# Swapping side chains on a nanobody against a Nudix hydrolase domain

The surface this nanobody covered centred on an exposed, partly hydrophobic loop and its flanking strands, beside a helix bearing acidic side chains. It belonged to a Nudix hydrolase domain-containing protein from Candidatus Magasanikbacteria. Nothing was measured in a lab: every structure and every effect came from computer prediction.

Target sequence: MTEKDLPKLKYDAGAIVINKKTRAIALIKMHHNVWGFPKGGIKENESTLNAAKREVYEETGIKEVEVIAELPPYQRPNSYKLDERLNINMYIFETDEDDLKPVGYDIAEVKWVAIEDVPATLTMTEDIDFFMEVRHKII

Starting nanobody: QVQLVESGGGLVQPGGRLRLSCAASGFPSKISLMQWYRQSPGTERELVAAILLGVERTDYGDSVKGRFTISRDNAKTTVYLEMNSLKPEDTATYYCSAMAGSRDYWGRGTQVTVSS

A model of the two together, with the target as the first chain:
């Protein structure tokens, strides 16, 4: 096994989005039945923070956020292209907005999920492990 | 110890069939993805098939779609590759891989040779 045989990395940014009133977390469901955090590809000349904000808006409809923290990145399989790995740059955002209305058509569902229910709702093991690692920063 | 052990390779005639197995053991974290890759000498490793274990989602390389099938034994951590309608261009070393705990693991490979 050599370095040239390693899976290709794709760089994404996203966020754990907290409802300020209820403390619930916004999760999205893709059309291939994967529940995860709002996230997506970082565009050319786009900061990771701006990518995270843009993807949150596109996938949840949430525009106005307070940036609470920048989290360590993590990796997982790209569920759309299984020979690719995502390197995901994550933030904690808080918002006063309640209405979830995705702008894009590639999101099957978006909902507020109570913190205790997040591990059971997330589909990918790496998303679950990441959430459990950082949940102390949310409480 | 983490192990991925491939078996089932061999020599087969064009149009023949083989079934490869990959047994996973000793993993410290839950496996999220299992894959088959192949490589001929002087080429890059290419994806043959993948199965995402959290959902019923599979993916295949274009050259094997409709001929190869990836599956798993739900009672065991074993993944299979059913290979039908084999062609000489399928000749390669076939590697099992797994992703667990944000790391990729690789088996040692098994040889498949398709020749008259």
């Amino acid at each position: 096994m050599t370095e040239k045989d390693l899976p290709k990395l794709k760089y994404d940014a996203g966020a754990i989005v907290i409802n300020k009133k209820t403390r619930a977390i916004a999760l999205i469901k893709m059309h291939h039945n994967v529940w995860g955090f709002p996230k997506g590809g970082i565009k050319e000349n786009e900061s990771t923070l701006n990518a995270a904000k843009r993807e949150v808006y596109e996938e949840t409809g949430i525009k106005e956020v307070e940036v609470i923290a920048e989290l360590p990145p993590y990796q997982r399989p790209n569920s759309y292209k299984l020979d690719e790995r995502l390197n995901i740059n994550m933030y904690i955002f808080e918002t006063d907005e309640d209405d979830l209305k995705p702008v894009g058509y590639d999101i099957a569902e978006v909902k507020w999920v109570a913190i205790e229910d997040v591990p059971a709702t997330l589909t990918m093991t790496e998303d679950i492990d990441f959430f459990m690692e950082v949940r102390h920063k949310i409480i | 110890q983490v192990q991925l052990v491939e078996s089932g390779g061999g020599l087969v005639q064009p149009g023949g069939r083989l079934r490869l197995s990959c047994a996973a053991s000793g993993f410290p974290s839950k496996i999220s993805l299992m894959q088959w890759y192949r490589q001929s000498p002087g080429t890059e490793r290419e994806l043959v098939a993948a199965i995402l274990l959290g959902v019923e989602r599979t993916d295949y390389g274009d050259s094997v779609k409709g001929r190869f099938t990836i599956s798993r034994d739900n009672a065991k951590t074993t993944v299979y590759l059913e290979m039908n309608s084999l062609k000489p261009e399928d000749t390669a070393t076939y590697y099992c891989s797994a992703m667990a705990g944000s790391r990729d693991y690789w088996g040692r490979g098994t040889q498949v040779t398709v020749s008259s």

Numbering runs sequentially along each chain, not by an antibody scheme. Each mutant was built on and compared with the reference, the best design up to that point. Swaps always refer to the binder.

## A100R

Ala100 in CDR3 had no steady contact with the target. With arginine there, predicted affinity increased, and this mutant became the reference.

Arg100 formed a salt bridge with target Asp129, an acid probably beyond alanine's reach. Neighbouring contacts shifted too: the binder's Gly101 backbone gained hydrogen bonds to target Arg85 and Glu126, while binder Gln35 lost its bond to Arg85.

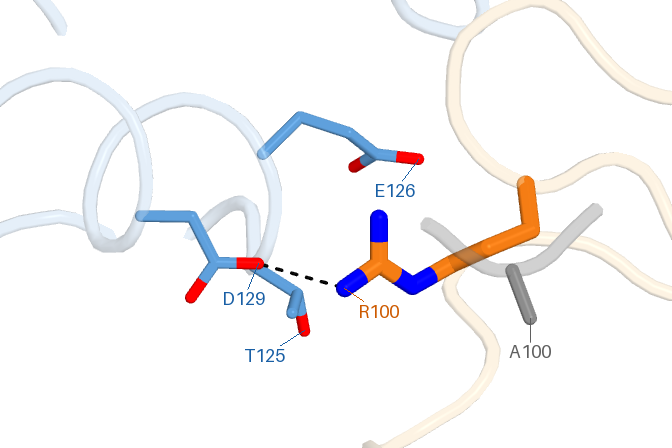
A100R beside target Thr125, Glu126 and Asp129, with the old side chain gray, the new one orange and target residues blue. Each close-up shows one of several predicted models, with close polar atoms joined by dashes; the description keeps to bonds found in a majority of the models.

## L33F

Leu33 in CDR1 rested against target Pro77 and Leu82. Phenylalanine was predicted to destabilize the complex and was not kept.

The ring touched the same residues, but hydrogen bonds from binder Ser32 to target Glu126 and from the binder's Arg103 backbone to target Arg85 disappeared. The extra bulk may have nudged nearby groups out of position.

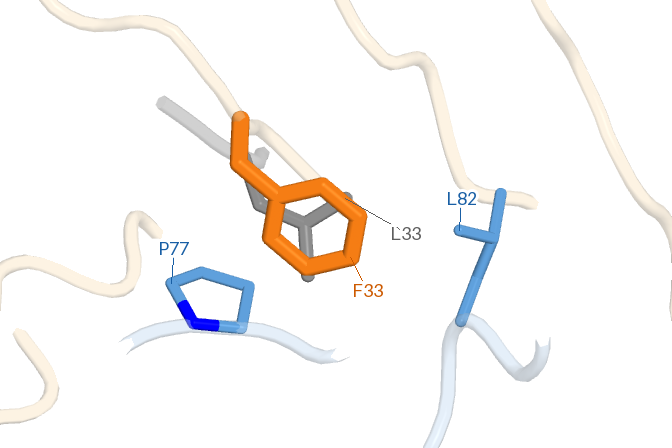
L33F with target Pro77 and Leu82.

## V55I/E56G/R57F/R100A

In CDR2, Val55 touched target Asn33 and Val34, and Glu56 had no steady partner. Arg57 lay against target His32 and Tyr80 and hydrogen-bonded to the backbone of Ser79 and Tyr80, while Arg100 paired with Asp129. Predicted affinity was lower, so the reference stood.

Ile55 met target Thr123 instead, Phe57 retained only His32, and the salt bridge was gone. The lost polar contacts were a plausible cause, though no single swap could be blamed.

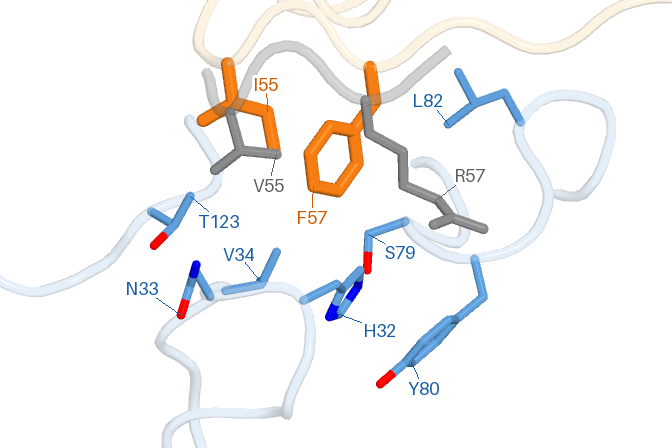
R57F and V55I with target His32, Asn33, Val34, Ser79, Tyr80, Leu82 and Thr123.

## L33N/L52P/R57L/T58I

Leu33 and Leu52 both contacted target Leu82, with Leu52 also touching Ser79 and Met124. Arg57 bonded to the target loop's backbone, and Thr58 grazed Leu82. The modelled interface deteriorated sharply, and the swaps were dropped.

No reliable binding arrangement emerged, so new contacts could not be read. Losing both leucines probably weakened the hydrophobic centre, and proline may have distorted CDR2.

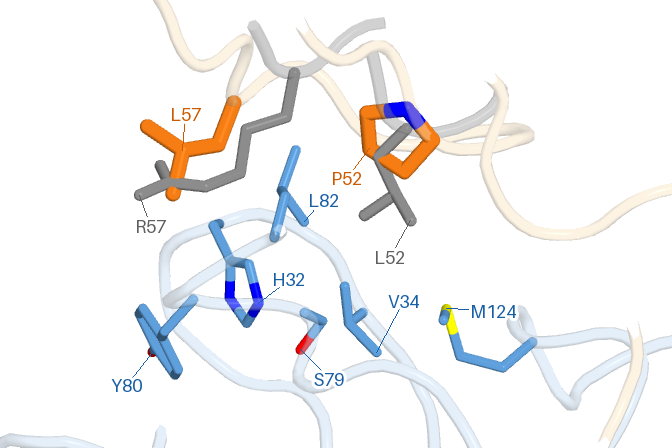
R57L and L52P with target His32, Val34, Ser79, Tyr80, Leu82 and Met124.

## E56G/M99F

Glu56 lacked a steady contact, whereas Met99 in CDR3 lay against target Pro7, Pro77 and Arg85. This pair was expected to hurt binding and was set aside.

Phe99 spread across target Gln75, Arg76, Pro77, Arg85 and Glu126, and binder Gln35 regained its bond to Arg85. Gly101 lost its backbone bonds, but the contacts did not clearly explain the net decline.

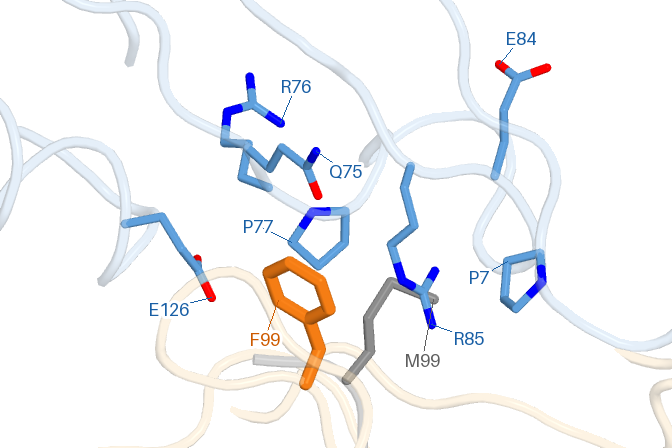
M99F with target Pro7, Gln75, Arg76, Pro77, Glu84, Arg85 and Glu126.

## L52F/T58M

Leu52 sat among target Ser79, Leu82 and Met124, while Thr58 only brushed Leu82. Predicted affinity fell steeply, leaving the reference unchanged.

The binder could not be placed with confidence. Both replacements were hydrophobic but larger, so crowding was a possible cause.

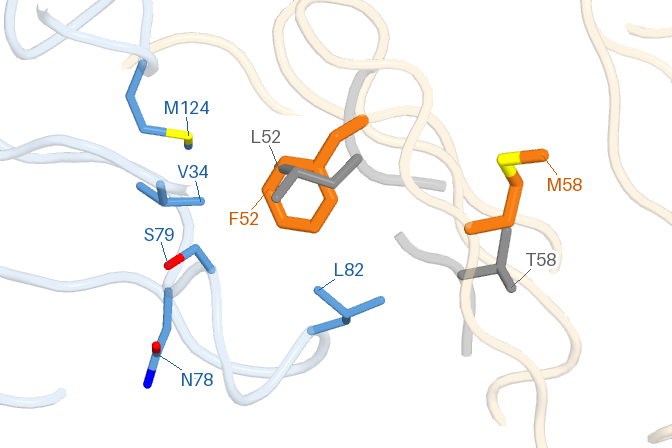
L52F and T58M with target Val34, Asn78, Ser79, Leu82 and Met124.

## R57K/G101S

Arg57 bonded to the backbone of target Ser79 and Tyr80, and Gly101 used its own backbone to bond to target Arg85 and Glu126. Predicted affinity decreased, and neither swap was retained.

Ser101 preserved glycine's bonds, although binder Arg103 lost its link to Arg85. Lys57 touched only target His32, suggesting that positive charge alone could not replace arginine's flat, hydrogen-bonding tip.

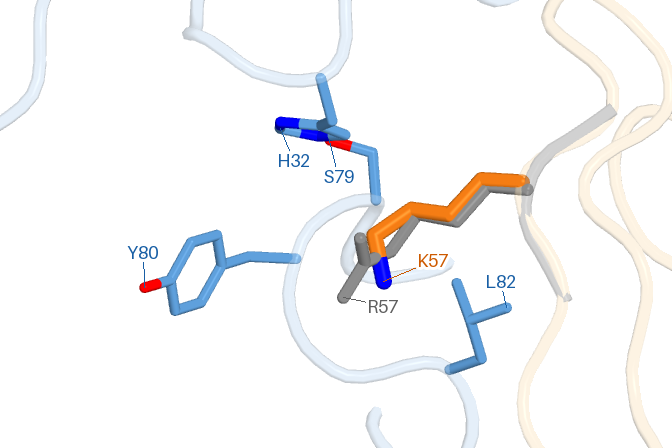
R57K with target His32, Ser79, Tyr80 and Leu82.

## L52Q/G101D

Leu52 covered target Ser79, Leu82 and Met124, and Gly101 bonded to target Arg85 and Glu126. The swaps were predicted to destabilize the complex severely and were discarded.

There was no trustworthy pose to inspect. Glutamine may have suited the greasy patch poorly, or aspartate may have been repelled by Glu126.

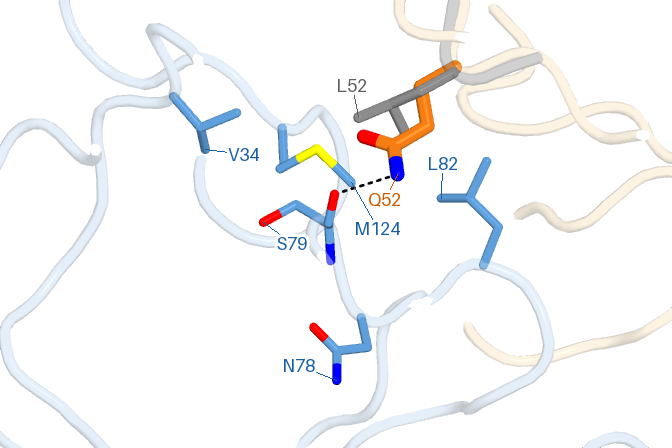
L52Q with target Val34, Asn78, Ser79, Leu82 and Met124.

## D59N/G101D/S102P/D104M

Asp59 touched target Leu82. In CDR3, Gly101 bonded to target Arg85 and Glu126, Ser102 touched Gln75, and Asp104 formed a salt bridge with Arg85. Predicted affinity was much lower, and the reference remained.

Asn59 still met Leu82, but Asp101 turned to target Gln75, Pro102 made only glancing contact, and Met104 lay against target Leu6 and Pro7. Binder Arg103 also lost its bond to Arg85. Stripping so many polar partners from that arginine was probably costly.

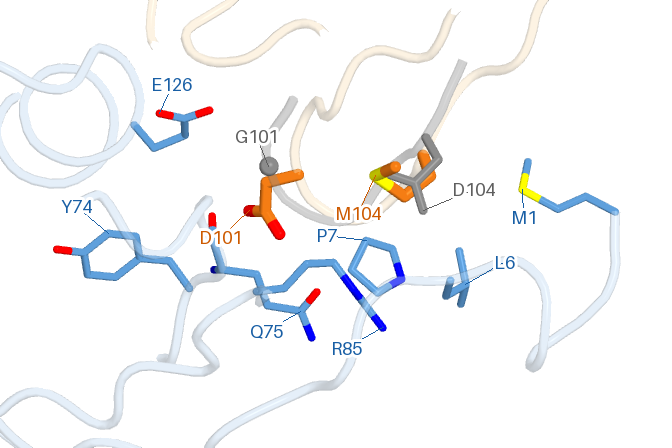
G101D and D104M with target Met1, Leu6, Pro7, Tyr74, Gln75, Arg85 and Glu126.

## S102Q

Ser102 leaned on target Gln75. With glutamine, predicted affinity was essentially unchanged, and serine stayed.

Gln102 touched the same residue, so its extra length apparently found nothing more to hold.

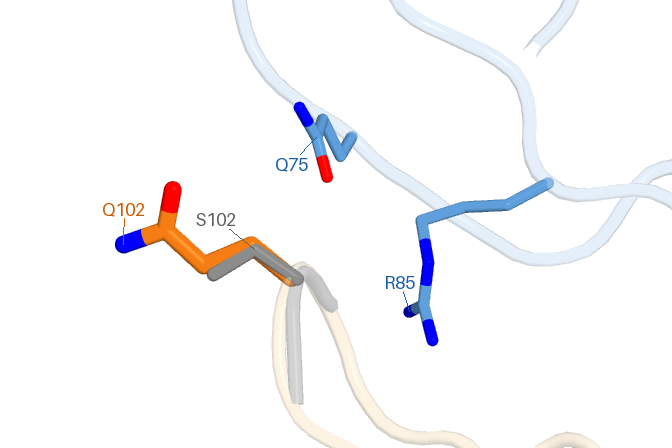
S102Q with target Gln75 and Arg85.

## K30I/L33G/L52V/G101R

Lys30 skimmed target Thr125, Leu33 and Leu52 shared target Leu82, and Gly101 bonded to target Arg85 and Glu126. The combination was expected to hurt binding badly and went no further.

Its docking was too uncertain to interpret. Shrinking both leucines could have left a cavity, and arginine might have crowded CDR3.

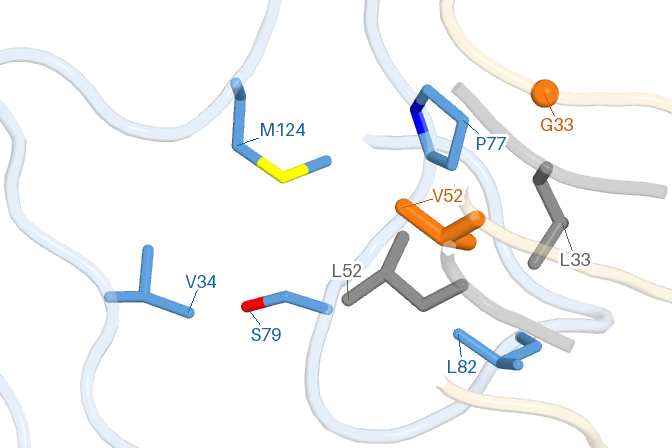
L52V and L33G with target Val34, Pro77, Ser79, Leu82 and Met124.

## E56G/R57Y

Glu56 had no steady partner, while Arg57 touched target His32 and Tyr80 and bonded to the loop backbone. The modelled interface improved, making this the new reference.

Tyr57 kept the His32 and Tyr80 contacts and the bond to Tyr80's backbone, and it also reached Leu82. Binder Ser32 gained contacts with target Met124 and Thr125. Tyrosine plausibly combined a flat packing surface with hydrogen bonding that a phenylalanine side chain could not supply, though E56G may have contributed.

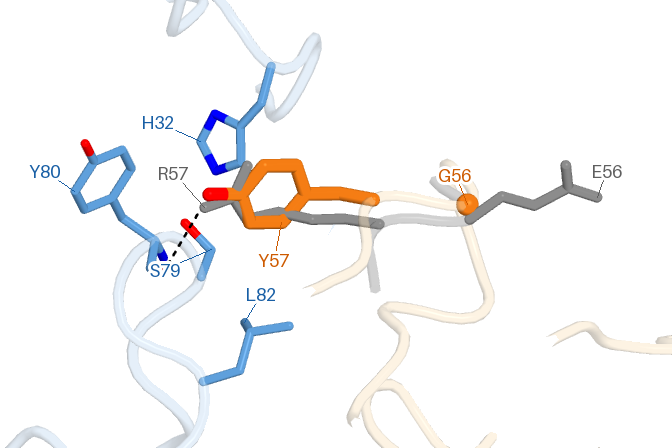
R57Y and E56G with target His32, Ser79, Tyr80 and Leu82.

## A50W/T58V/S102F/R103D

Ala50 touched target Leu82 and Thr58 grazed it. Ser102 met target Gln75, and Arg103's backbone bonded to target Arg85. Predicted affinity decreased greatly, so the swaps were rejected.

Trp50 contacted Leu82, but binder Leu33, Gln35 and Leu52 all lost hold of it, as though the large ring had wedged them away. Val58 had no steady contact, Phe102 added target Tyr74, and Asp103 scarcely reached Arg85. Any of these could also have mattered.

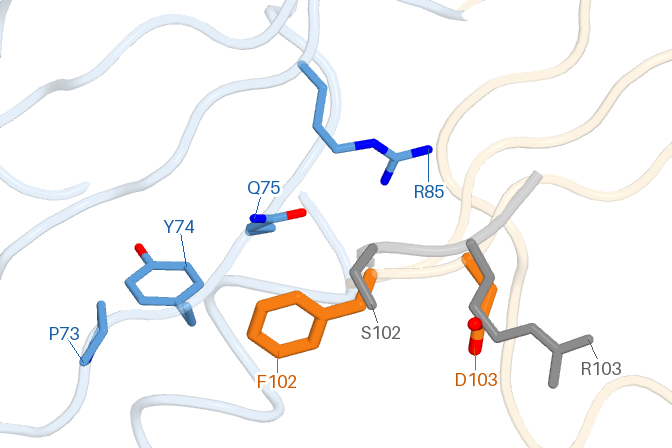
S102F and R103D with target Pro73, Tyr74, Gln75 and Arg85.

## L33A/M99F

Leu33 lay on target Pro77 and Leu82, and Met99 on target Pro7, Pro77 and Arg85. The modelled interface deteriorated, and the reference held.

Phe99 again made broad contact, but Ala33 hardly reached Leu82, and binder Tyr57 and Asp59 lost it altogether. Alanine was probably too short to support that cluster, although its effect was not isolated.

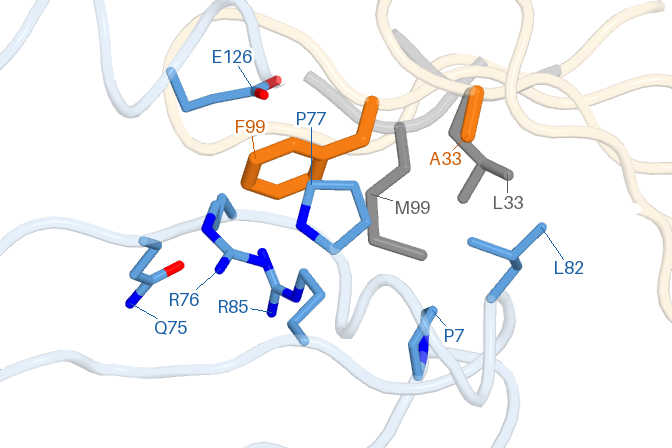
M99F and L33A with target Pro7, Gln75, Arg76, Pro77, Leu82, Arg85 and Glu126.

## G54K

Gly54 in CDR2 made no steady target contact. Lysine left predicted affinity about the same and was not adopted.

Lys54 rested on target Thr123 without forming a salt bridge, and this contact apparently added little.

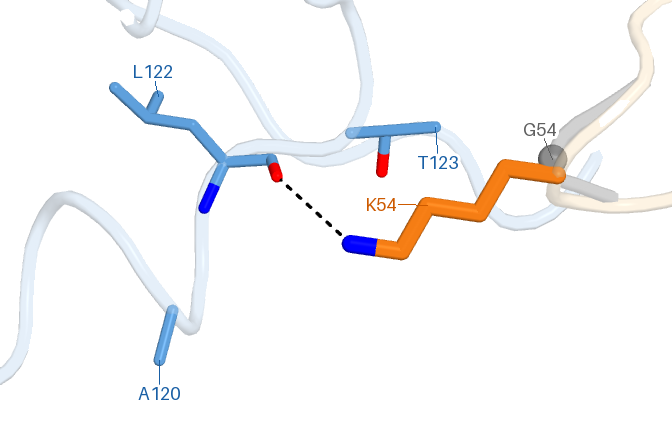
G54K with target Ala120, Leu122 and Thr123.

## G101F

Gly101's backbone bonded to target Arg85 and Glu126. This single swap was predicted to destabilize the complex strongly, so glycine stayed.

Phe101 lost both bonds and only brushed target Asp129, while binder Met99, Ser102 and Arg103 also shed contacts. The loop probably could not accommodate a ring in its former position.

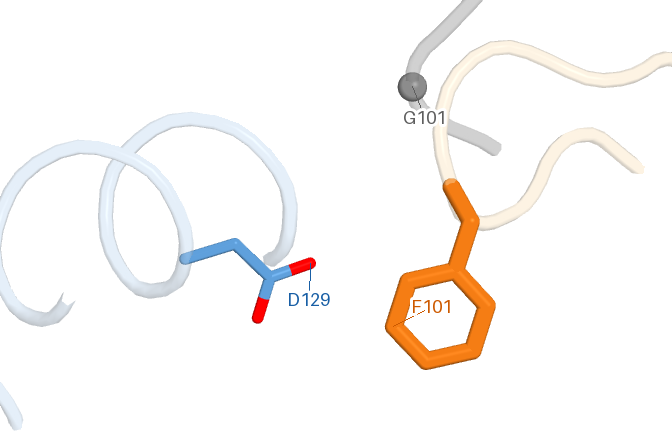
G101F near target Asp129, with the old binder superimposed on the new pose.

## S29G/I31L/G54K/M99F

In CDR1, Ser29 lightly touched target Thr125 and Asp129. Ile31 and Gly54 had no steady contacts, and Met99 lay on target Pro7, Pro77 and Arg85. Predicted affinity was higher, and the mutant became the reference.

Gly29 had no steady contact, Leu31 grazed Thr125, and Lys54 met target Thr123. Phe99 covered target Gln75, Arg76, Pro77, Arg85 and Glu126. Binder Gln35 bonded to Arg85 again, while Gly101 and Arg103 lost their backbone bonds. Because M99F had appeared in two poorer mutants and G54K alone was neutral, the gain may have depended on the combination; the contacts did not settle it.

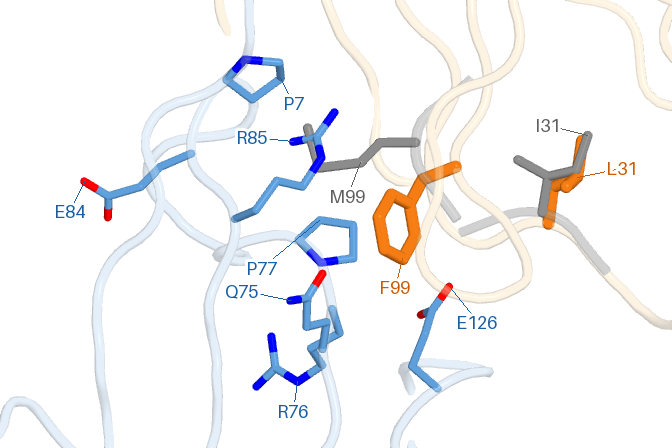
M99F and I31L with target Pro7, Gln75, Arg76, Pro77, Glu84, Arg85 and Glu126.

## The final design

That last reference was the best overall, carrying S29G/I31L/G54K/E56G/R57Y/M99F/A100R. Its interface was confidently modelled, and its predicted affinity was much higher than the starting nanobody's.

Final nanobody: QVQLVESGGGLVQPGGRLRLSCAASGFPGKLSLMQWYRQSPGTERELVAAILLKVGYTDYGDSVKGRFTISRDNAKTTVYLEMNSLKPEDTATYYCSAFRGSRDYWGRGTQVTVSS

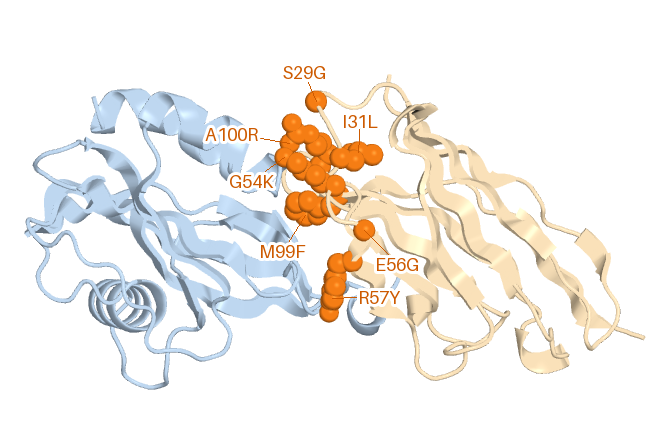
The final complex, with the target pale blue, the binder pale orange and side chains that differ from the start shown as orange spheres.

## What this target wants from a binder

The predictions favored a snug hydrophobic cradle around target Leu82, built from binder Leu33, a small Ala50 and Leu52. Beside it, they favored Tyr57, which could both pack and hydrogen-bond along the target loop. Position 99 took methionine or, in some company, phenylalanine.

Around that centre, the preferred designs matched charges, with binder Arg100 facing target Asp129 and binder Asp104 facing target Arg85. Binder Ser32 and Gln35 supplied hydrogen bonds. Positions 54 and 102 each tolerated a longer polar side chain with no clear gain.

The predictions argued against a ring at binder position 33 or 101, with glycine preferred at the latter. Designs that shrank Leu33, enlarged Ala50, removed Asp104 or replaced Leu52 also fared worse, and every Leu52 replacement came with the loss of a reliable pose, although these changes were only tried alongside others.